Target, a bacterial YCII-related domain-containing protein: MSYRAVEDFMPLALQHGPAHVARLHEFRDRGLLLMVGTFDEPMNGDAMGVFTTREAAEEFIAGDPFVLGGVVASHSVRPWNEVLHPG

Starting binder, a nanobody: EVQLVESGGGLVQPGGSLTLSCAASGSTISSYVMAWYRQAPGKKRELVAGIISETKLVYMDSVKGRFTISRDNAKNSVYLQMNSLRAEDTAVYYCAAIILRYLIFRAYWGQGTLVTVSS

In silico complex, binder last:
Amino acid sequence: MSYRAVEDFMPLALQHGPAHVARLHEFRDRGLLLMVGTFDEPMNGDAMGVFTTREAAEEFIAGDPFVLGGVVASHSVRPWNEVLHPG
Amino acid sequence: EVQLVESGGGLVQPGGSLTLSCAASGSTISSYVMAWYRQAPGKKRELVAGIISETKLVYMDSVKGRFTISRDNAKNSVYLQMNSLRAEDTAVYYCAAIILRYLIFRAYWGQGTLVTVSS
Repeated sequence: MSYRAVEDFMPLALQHGPAHVARLHEFRDRGLLLMVGTFDEPMNGDAMGVFTTREAAEEFIAGDPFVLGGVVASHSVRPWNEVLHPG
Repeated sequence: EVQLVESGGGLVQPGGSLTLSCAASGSTISSYVMAWYRQAPGKKRELVAGIISETKLVYMDSVKGRFTISRDNAKNSVYLQMNSLRAEDTAVYYCAAIILRYLIFRAYWGQGTLVTVSS
């Protein structure tokens, strides 16, 4: 899963932030979300999440308060093959 | 690292007024987006008002014209003036110090102060 934020994100992110973070924790606790992060250099509003299945990623997106609330400008899901597992 | 303590909650009649205070320690509030949220019984926590910058304030439509958010950097404190209170304003009110950058939302929460609007 890949996300990109809108430029004028702050009012919407303030409104939807608590529910978005709660959804991240829910999916991690269900074993569906393995890791999520944002990028530096540049910090451009991109984020990435690694899910166990495409279905889990698409379920997350469909109910993500940041998507539904308009914080996310675009999103995509791409299958990924793990080559080396961390730890 | 920032610690927040809310005060000023209580029981008030409809149409009444309250001022909530949020005292911060451990860091200066100027480093954060400061906001008030509330959570009514059986409801999700919702934004009430926020200070994004010195010139950018946010209010939810349900409180516009009735509530005023402000901060005093010298006292490291944030306030919520609540006027014309209604029964639907009954909730636990939380102060939050927020690191808000694109898709990063990291909030430090106070313990909350209960506001009850009841006749």

The site has two parts. A helical stretch of the target, including M10, P11, L14, Q15 and P18, meets the nanobody's framework and all three CDR loops. Beside it, CDR3 reaches target strand residues Y3, A5, T38 and A47, along with F66. Numbering is sequential along each chain and follows no antibody scheme. All structures and outcomes here come from computed predictions of the interface, and none has been confirmed by experiment.

## Step 1: K56Y/Y102G

What follows from K56Y in CDR2 together with Y102G in CDR3? The pair ranks better than the start and becomes the current lead. K56 only grazes target P11, whereas Y56 rests against it and hydrogen-bonds to target D8. G102 gives up the tyrosine's packing on target A5, F9 and the M43–G45 loop, while binder I98 gains target L14 and binder L103 gains target G45. Removing the ring may let CDR3 settle, but this step cannot separate the edits.

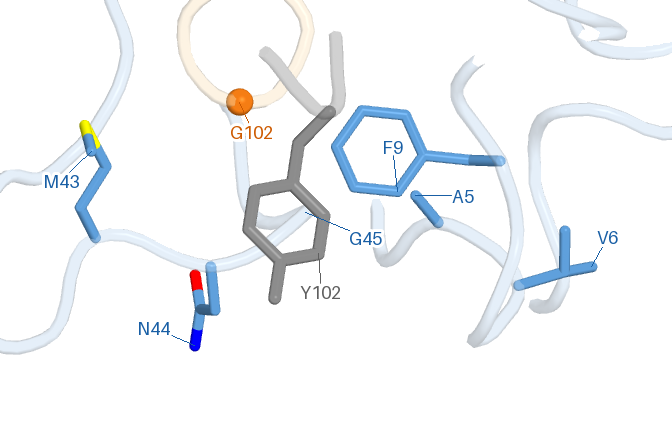
Y102G, with the old side chain gray, the new residue orange, and target A5, V6, F9, M43, N44 and G45 blue. Dashes in these pictures mark polar contacts in a single prediction; some don't hold up in repeat predictions, and the text doesn't count them.

## Step 2: G102I/F105S

How does CDR3 take G102I/F105S? The design is inferior by the score. I102 lies against target A5, F9, A47 and their neighbours, but the small, polar S105 loses the ring's contacts with target L14, G17, P18 and V21. The pose shifts, and binder L103 leaves target Y3 and A5. Either edit could be responsible.

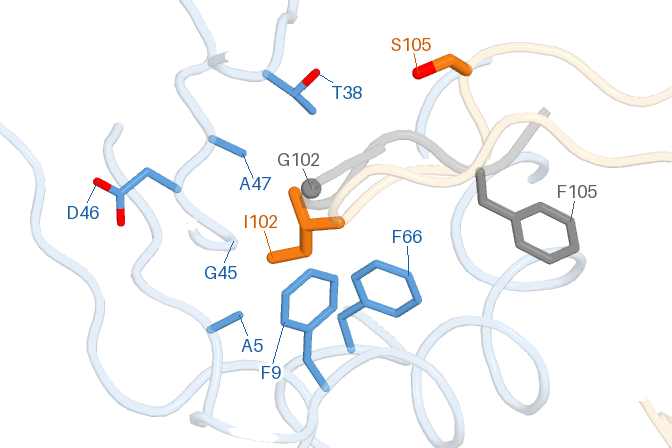
G102I/F105S with target residues including A5, F9, T38 and F66.

## Step 3: L100I

Does moving a branch point in CDR3 with L100I matter? The rank is about the same, so the current lead stays. I100 keeps target M10 and L14, while the contact with target A13 passes to binder F105, perhaps offsetting its loss.

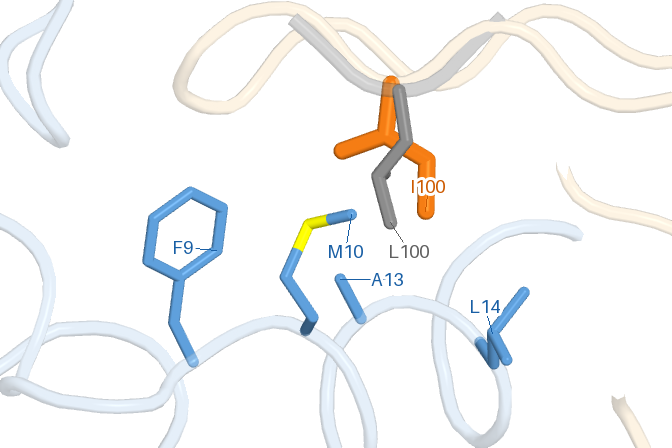
L100I beside target F9, M10, A13 and L14.

## Step 4: T28P

What does T28P do in CDR1? It ranks level with the current lead and is not kept. Proline restricts the backbone, but neither residue makes lasting contact with the target.

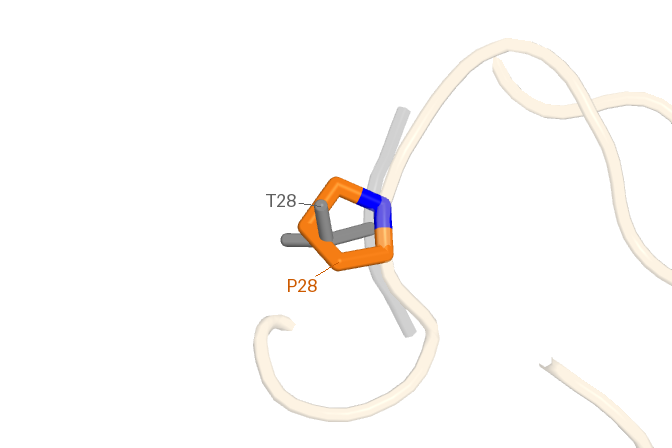
T28P, with no target residue near enough to draw.

## Step 5: L100V/L103N

What happens when L100V/L103N replaces both CDR3 leucines? The result ranks worse. The shorter V100 retains target M10 but loses A13 and L14. N103 loses target A5 and G45, though it gains packing and a backbone hydrogen bond with target H20. Reduced hydrophobic coverage at either position could explain the drop.

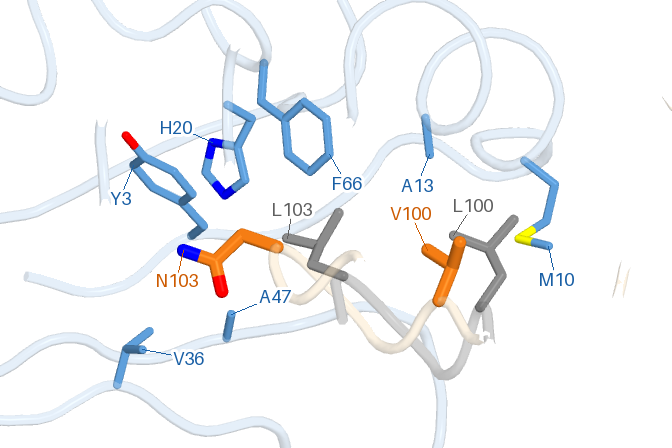
L100V/L103N with target residues including Y3, M10, H20 and F66.

## Step 6: I98V

How does trimming CDR3 with I98V fare? The score hardly moves, and I98 stays. Both side chains touch target L14, which exchanges a contact with binder I52 for one with binder A35 and so seems similarly covered.

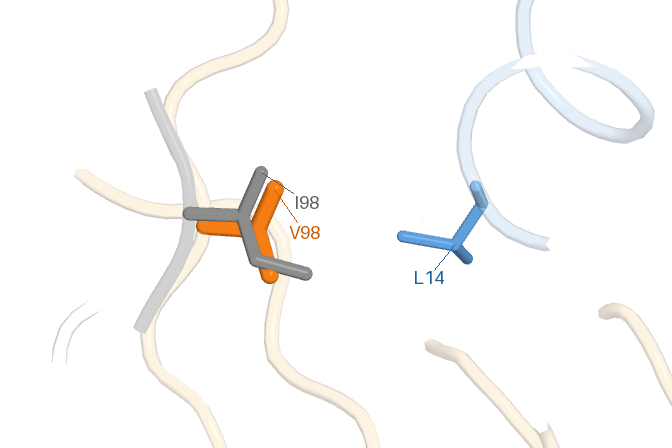
I98V next to target L14.

## Step 7: S31R

Does adding charge to CDR1 with S31R make a difference? The design ranks about equal and is set aside. Neither serine nor the much longer arginine finds a stable partner on the target.

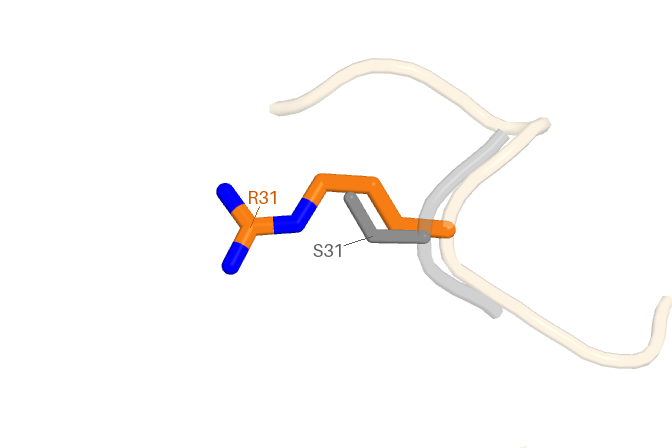
S31R, with no target residue within drawing range.

## Step 8: F105K

What comes of F105K, which trades a CDR3 ring for a charged chain? The rank is essentially unchanged, and F105 is retained. K105 abandons the target helix, and binder L103 loses target Y3, among other losses. However, binder R101 gains a backbone hydrogen bond to target T38, L103 also reaches T38, and binder I104 meets target G17. These new contacts may compensate for the ring.

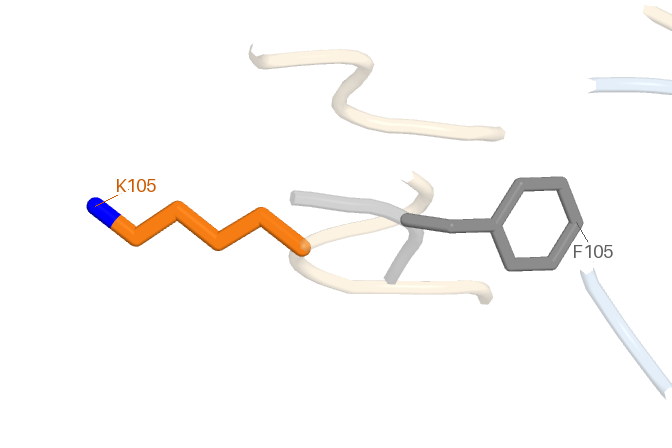
F105K, with the old binder laid onto the new pose and no target residue close enough to draw.

## Step 9: Y56K

What if Y56K restores the original CDR2 lysine? It roughly ties with the current lead, which keeps Y56. Lysine still lies against target P11 and replaces the hydrogen bond to target D8 with a salt bridge, although some packing on target A13 and L14 lapses. Since this design differs from the start only by Y102G, that edit probably accounts for the gain in step 1.

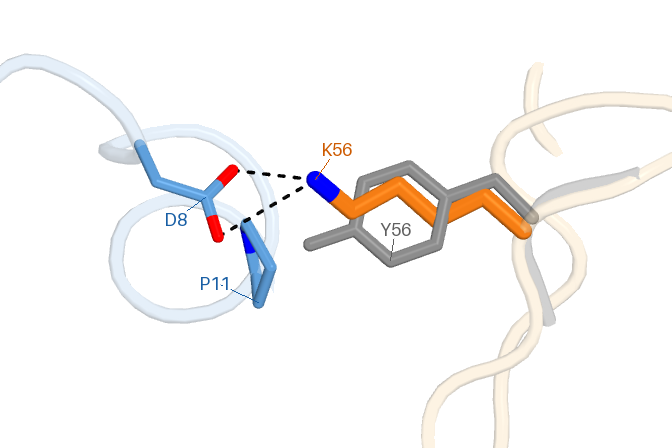
Y56K beside target D8 and P11.

## Step 10: L103Q

How does CDR3 respond to L103Q alone? It is inferior by the score. Glutamine keeps target Y3, G45, A47 and F66 and adds a hydrogen bond to the G45 backbone, but loses target A5. That bond probably does not repay the cost of taking an amide out of water into a largely nonpolar pocket.

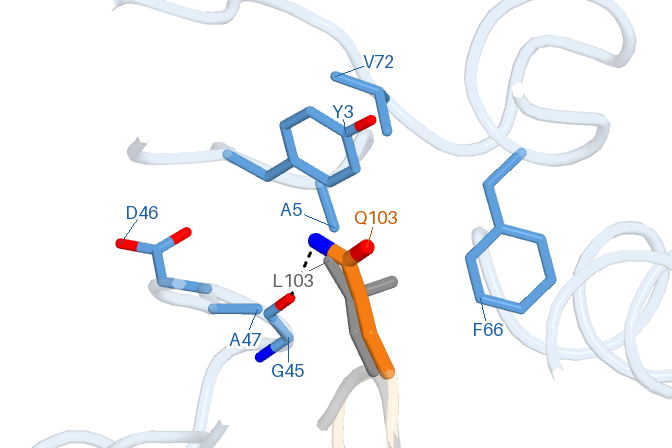
L103Q among target residues including Y3, A5, G45 and F66.

## Step 11: I104G

What is the effect of removing a CDR3 side chain with I104G? The design ranks far better and becomes the current lead. I104 packs against target T38, which G104 only brushes, and binder R101 now forms a backbone hydrogen bond to that threonine. Binder L100 loses target L14. Glycine's small size and flexibility may let the loop fit the strand with less strain. The hydrogen bond may not be the whole explanation, since it also appears in step 8.

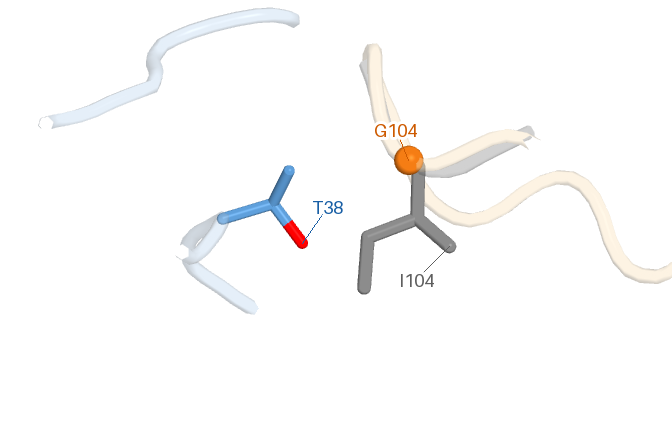
I104G next to target T38.

## Step 12: L103I/F105Q

Where does L103I/F105Q in CDR3 place the design? It ranks worse than the current lead. I103 gains target F9 but loses Y3 and A5. Q105 hydrogen-bonds to the backbone of target A13 and keeps G17, yet gives up L14, P18 and V21. Both edits sacrifice nonpolar contacts, so neither can be singled out.

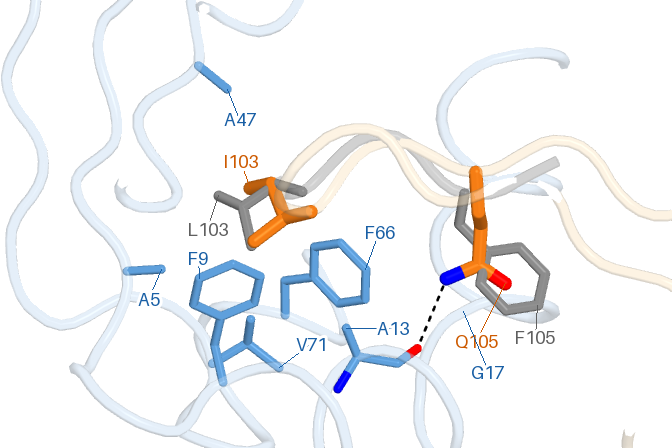
L103I/F105Q with target residues including F9, A13, G17 and F66.

## Step 13: F105L

What about F105L, which keeps this CDR3 position hydrophobic? By the score, it is inferior. Leucine reaches target L14 and V21 but not G17 or P18, suggesting that the flat ring covers this helix face more fully. Lysine is tolerated in step 8, but that design still has I104, which takes over the contact with target G17.

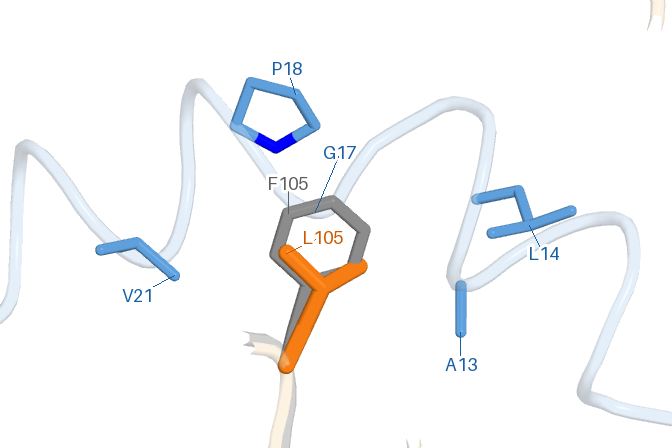
F105L facing target A13, L14, G17, P18 and V21.

## Step 14: Y56D/L103F

How does Y56D/L103F, spanning CDR2 and CDR3, turn out? It ranks far worse. D56 loses target D8 and P11, possibly because the two aspartates repel. F103 keeps the leucine's partners and adds target R4, D46, V71 and V72, which could reflect crowding as easily as a good fit. The share of each edit is unresolved.

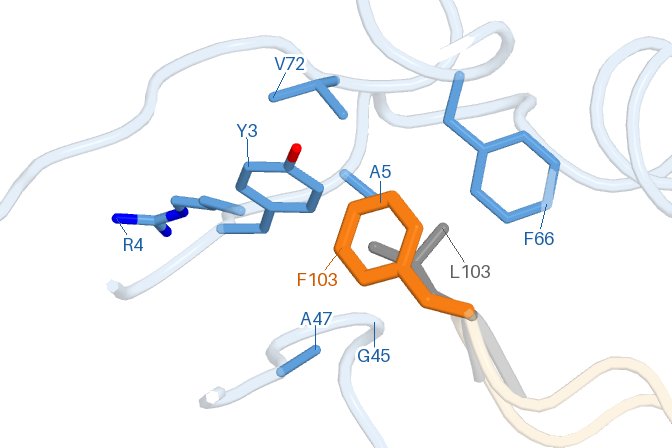
L103F among target residues including Y3, R4, F66 and V72.

## Step 15: I52L

Does the CDR2 isomer swap I52L change anything? The ranking stays much the same, and I52 remains. Leucine keeps target M10 and P11 and loses L14, which several other binder residues still cover.

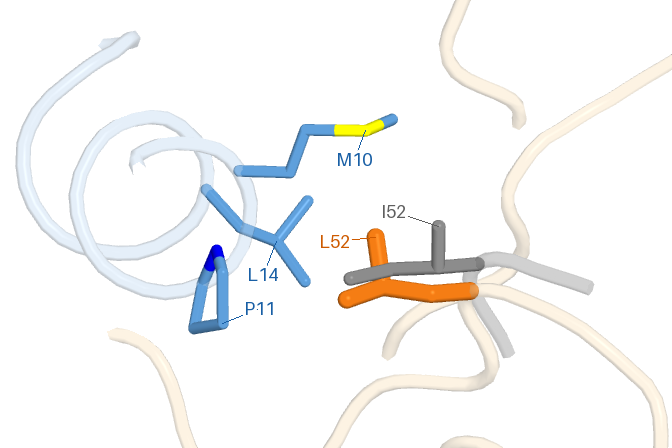
I52L beside target M10, P11 and L14.

## Step 16: L103H/G104L

What does L103H/G104L do to CDR3? The design is far inferior by the score. The more polar H103 keeps target Y3, A47 and F66 but loses A5 and G45. L104 adds bulk while only skimming target T38. Steps 10 and 11 suggest that both edits could contribute.

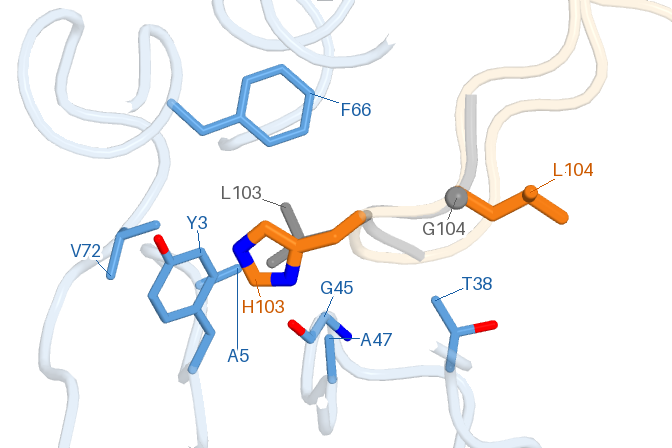
L103H/G104L with target residues including Y3, A5, T38 and F66.

## The resulting design

The best design comes from step 11, carries K56Y/Y102G/I104G and ranks far better than the start, with a confidently predicted interface.

Its sequence: EVQLVESGGGLVQPGGSLTLSCAASGSTISSYVMAWYRQAPGKKRELVAGIISETYLVYMDSVKGRFTISRDNAKNSVYLQMNSLRAEDTAVYYCAAIILRGLGFRAYWGQGTLVTVSS

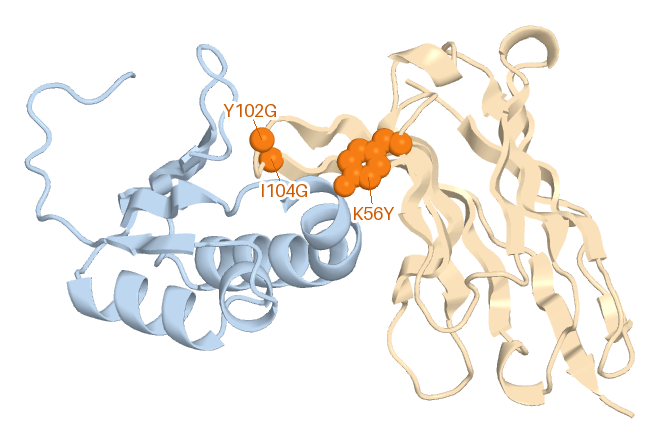
The whole final complex, with the target pale blue, the binder pale orange and the side chains that differ from the start as orange spheres.

The predictions favor a broad nonpolar surface against the target helix. Binder V33, L47, I52 and I98 surround target L14, whose backbone accepts a hydrogen bond from binder Y37, while binder W109 meets target P18. Similar aliphatic residues are tolerated at binder positions 52, 98 and 100. At position 56, either tyrosine or lysine can pair with target D8.

In CDR3, they favor leucine at 103 for the pocket of target Y3, A5, A47 and F66, flanked by glycines at 102 and 104. In that loop, phenylalanine at 105 spans the target helix, and R101 makes a backbone hydrogen bond to target T38 and a salt bridge with target D40. They argue against bulk at 102 or 104, a polar residue at 103, and loss of the ring at 105 once 104 is glycine. An acid at 56 and other hydrophobic shapes at 103 also look unfavorable, though that evidence comes only from paired edits.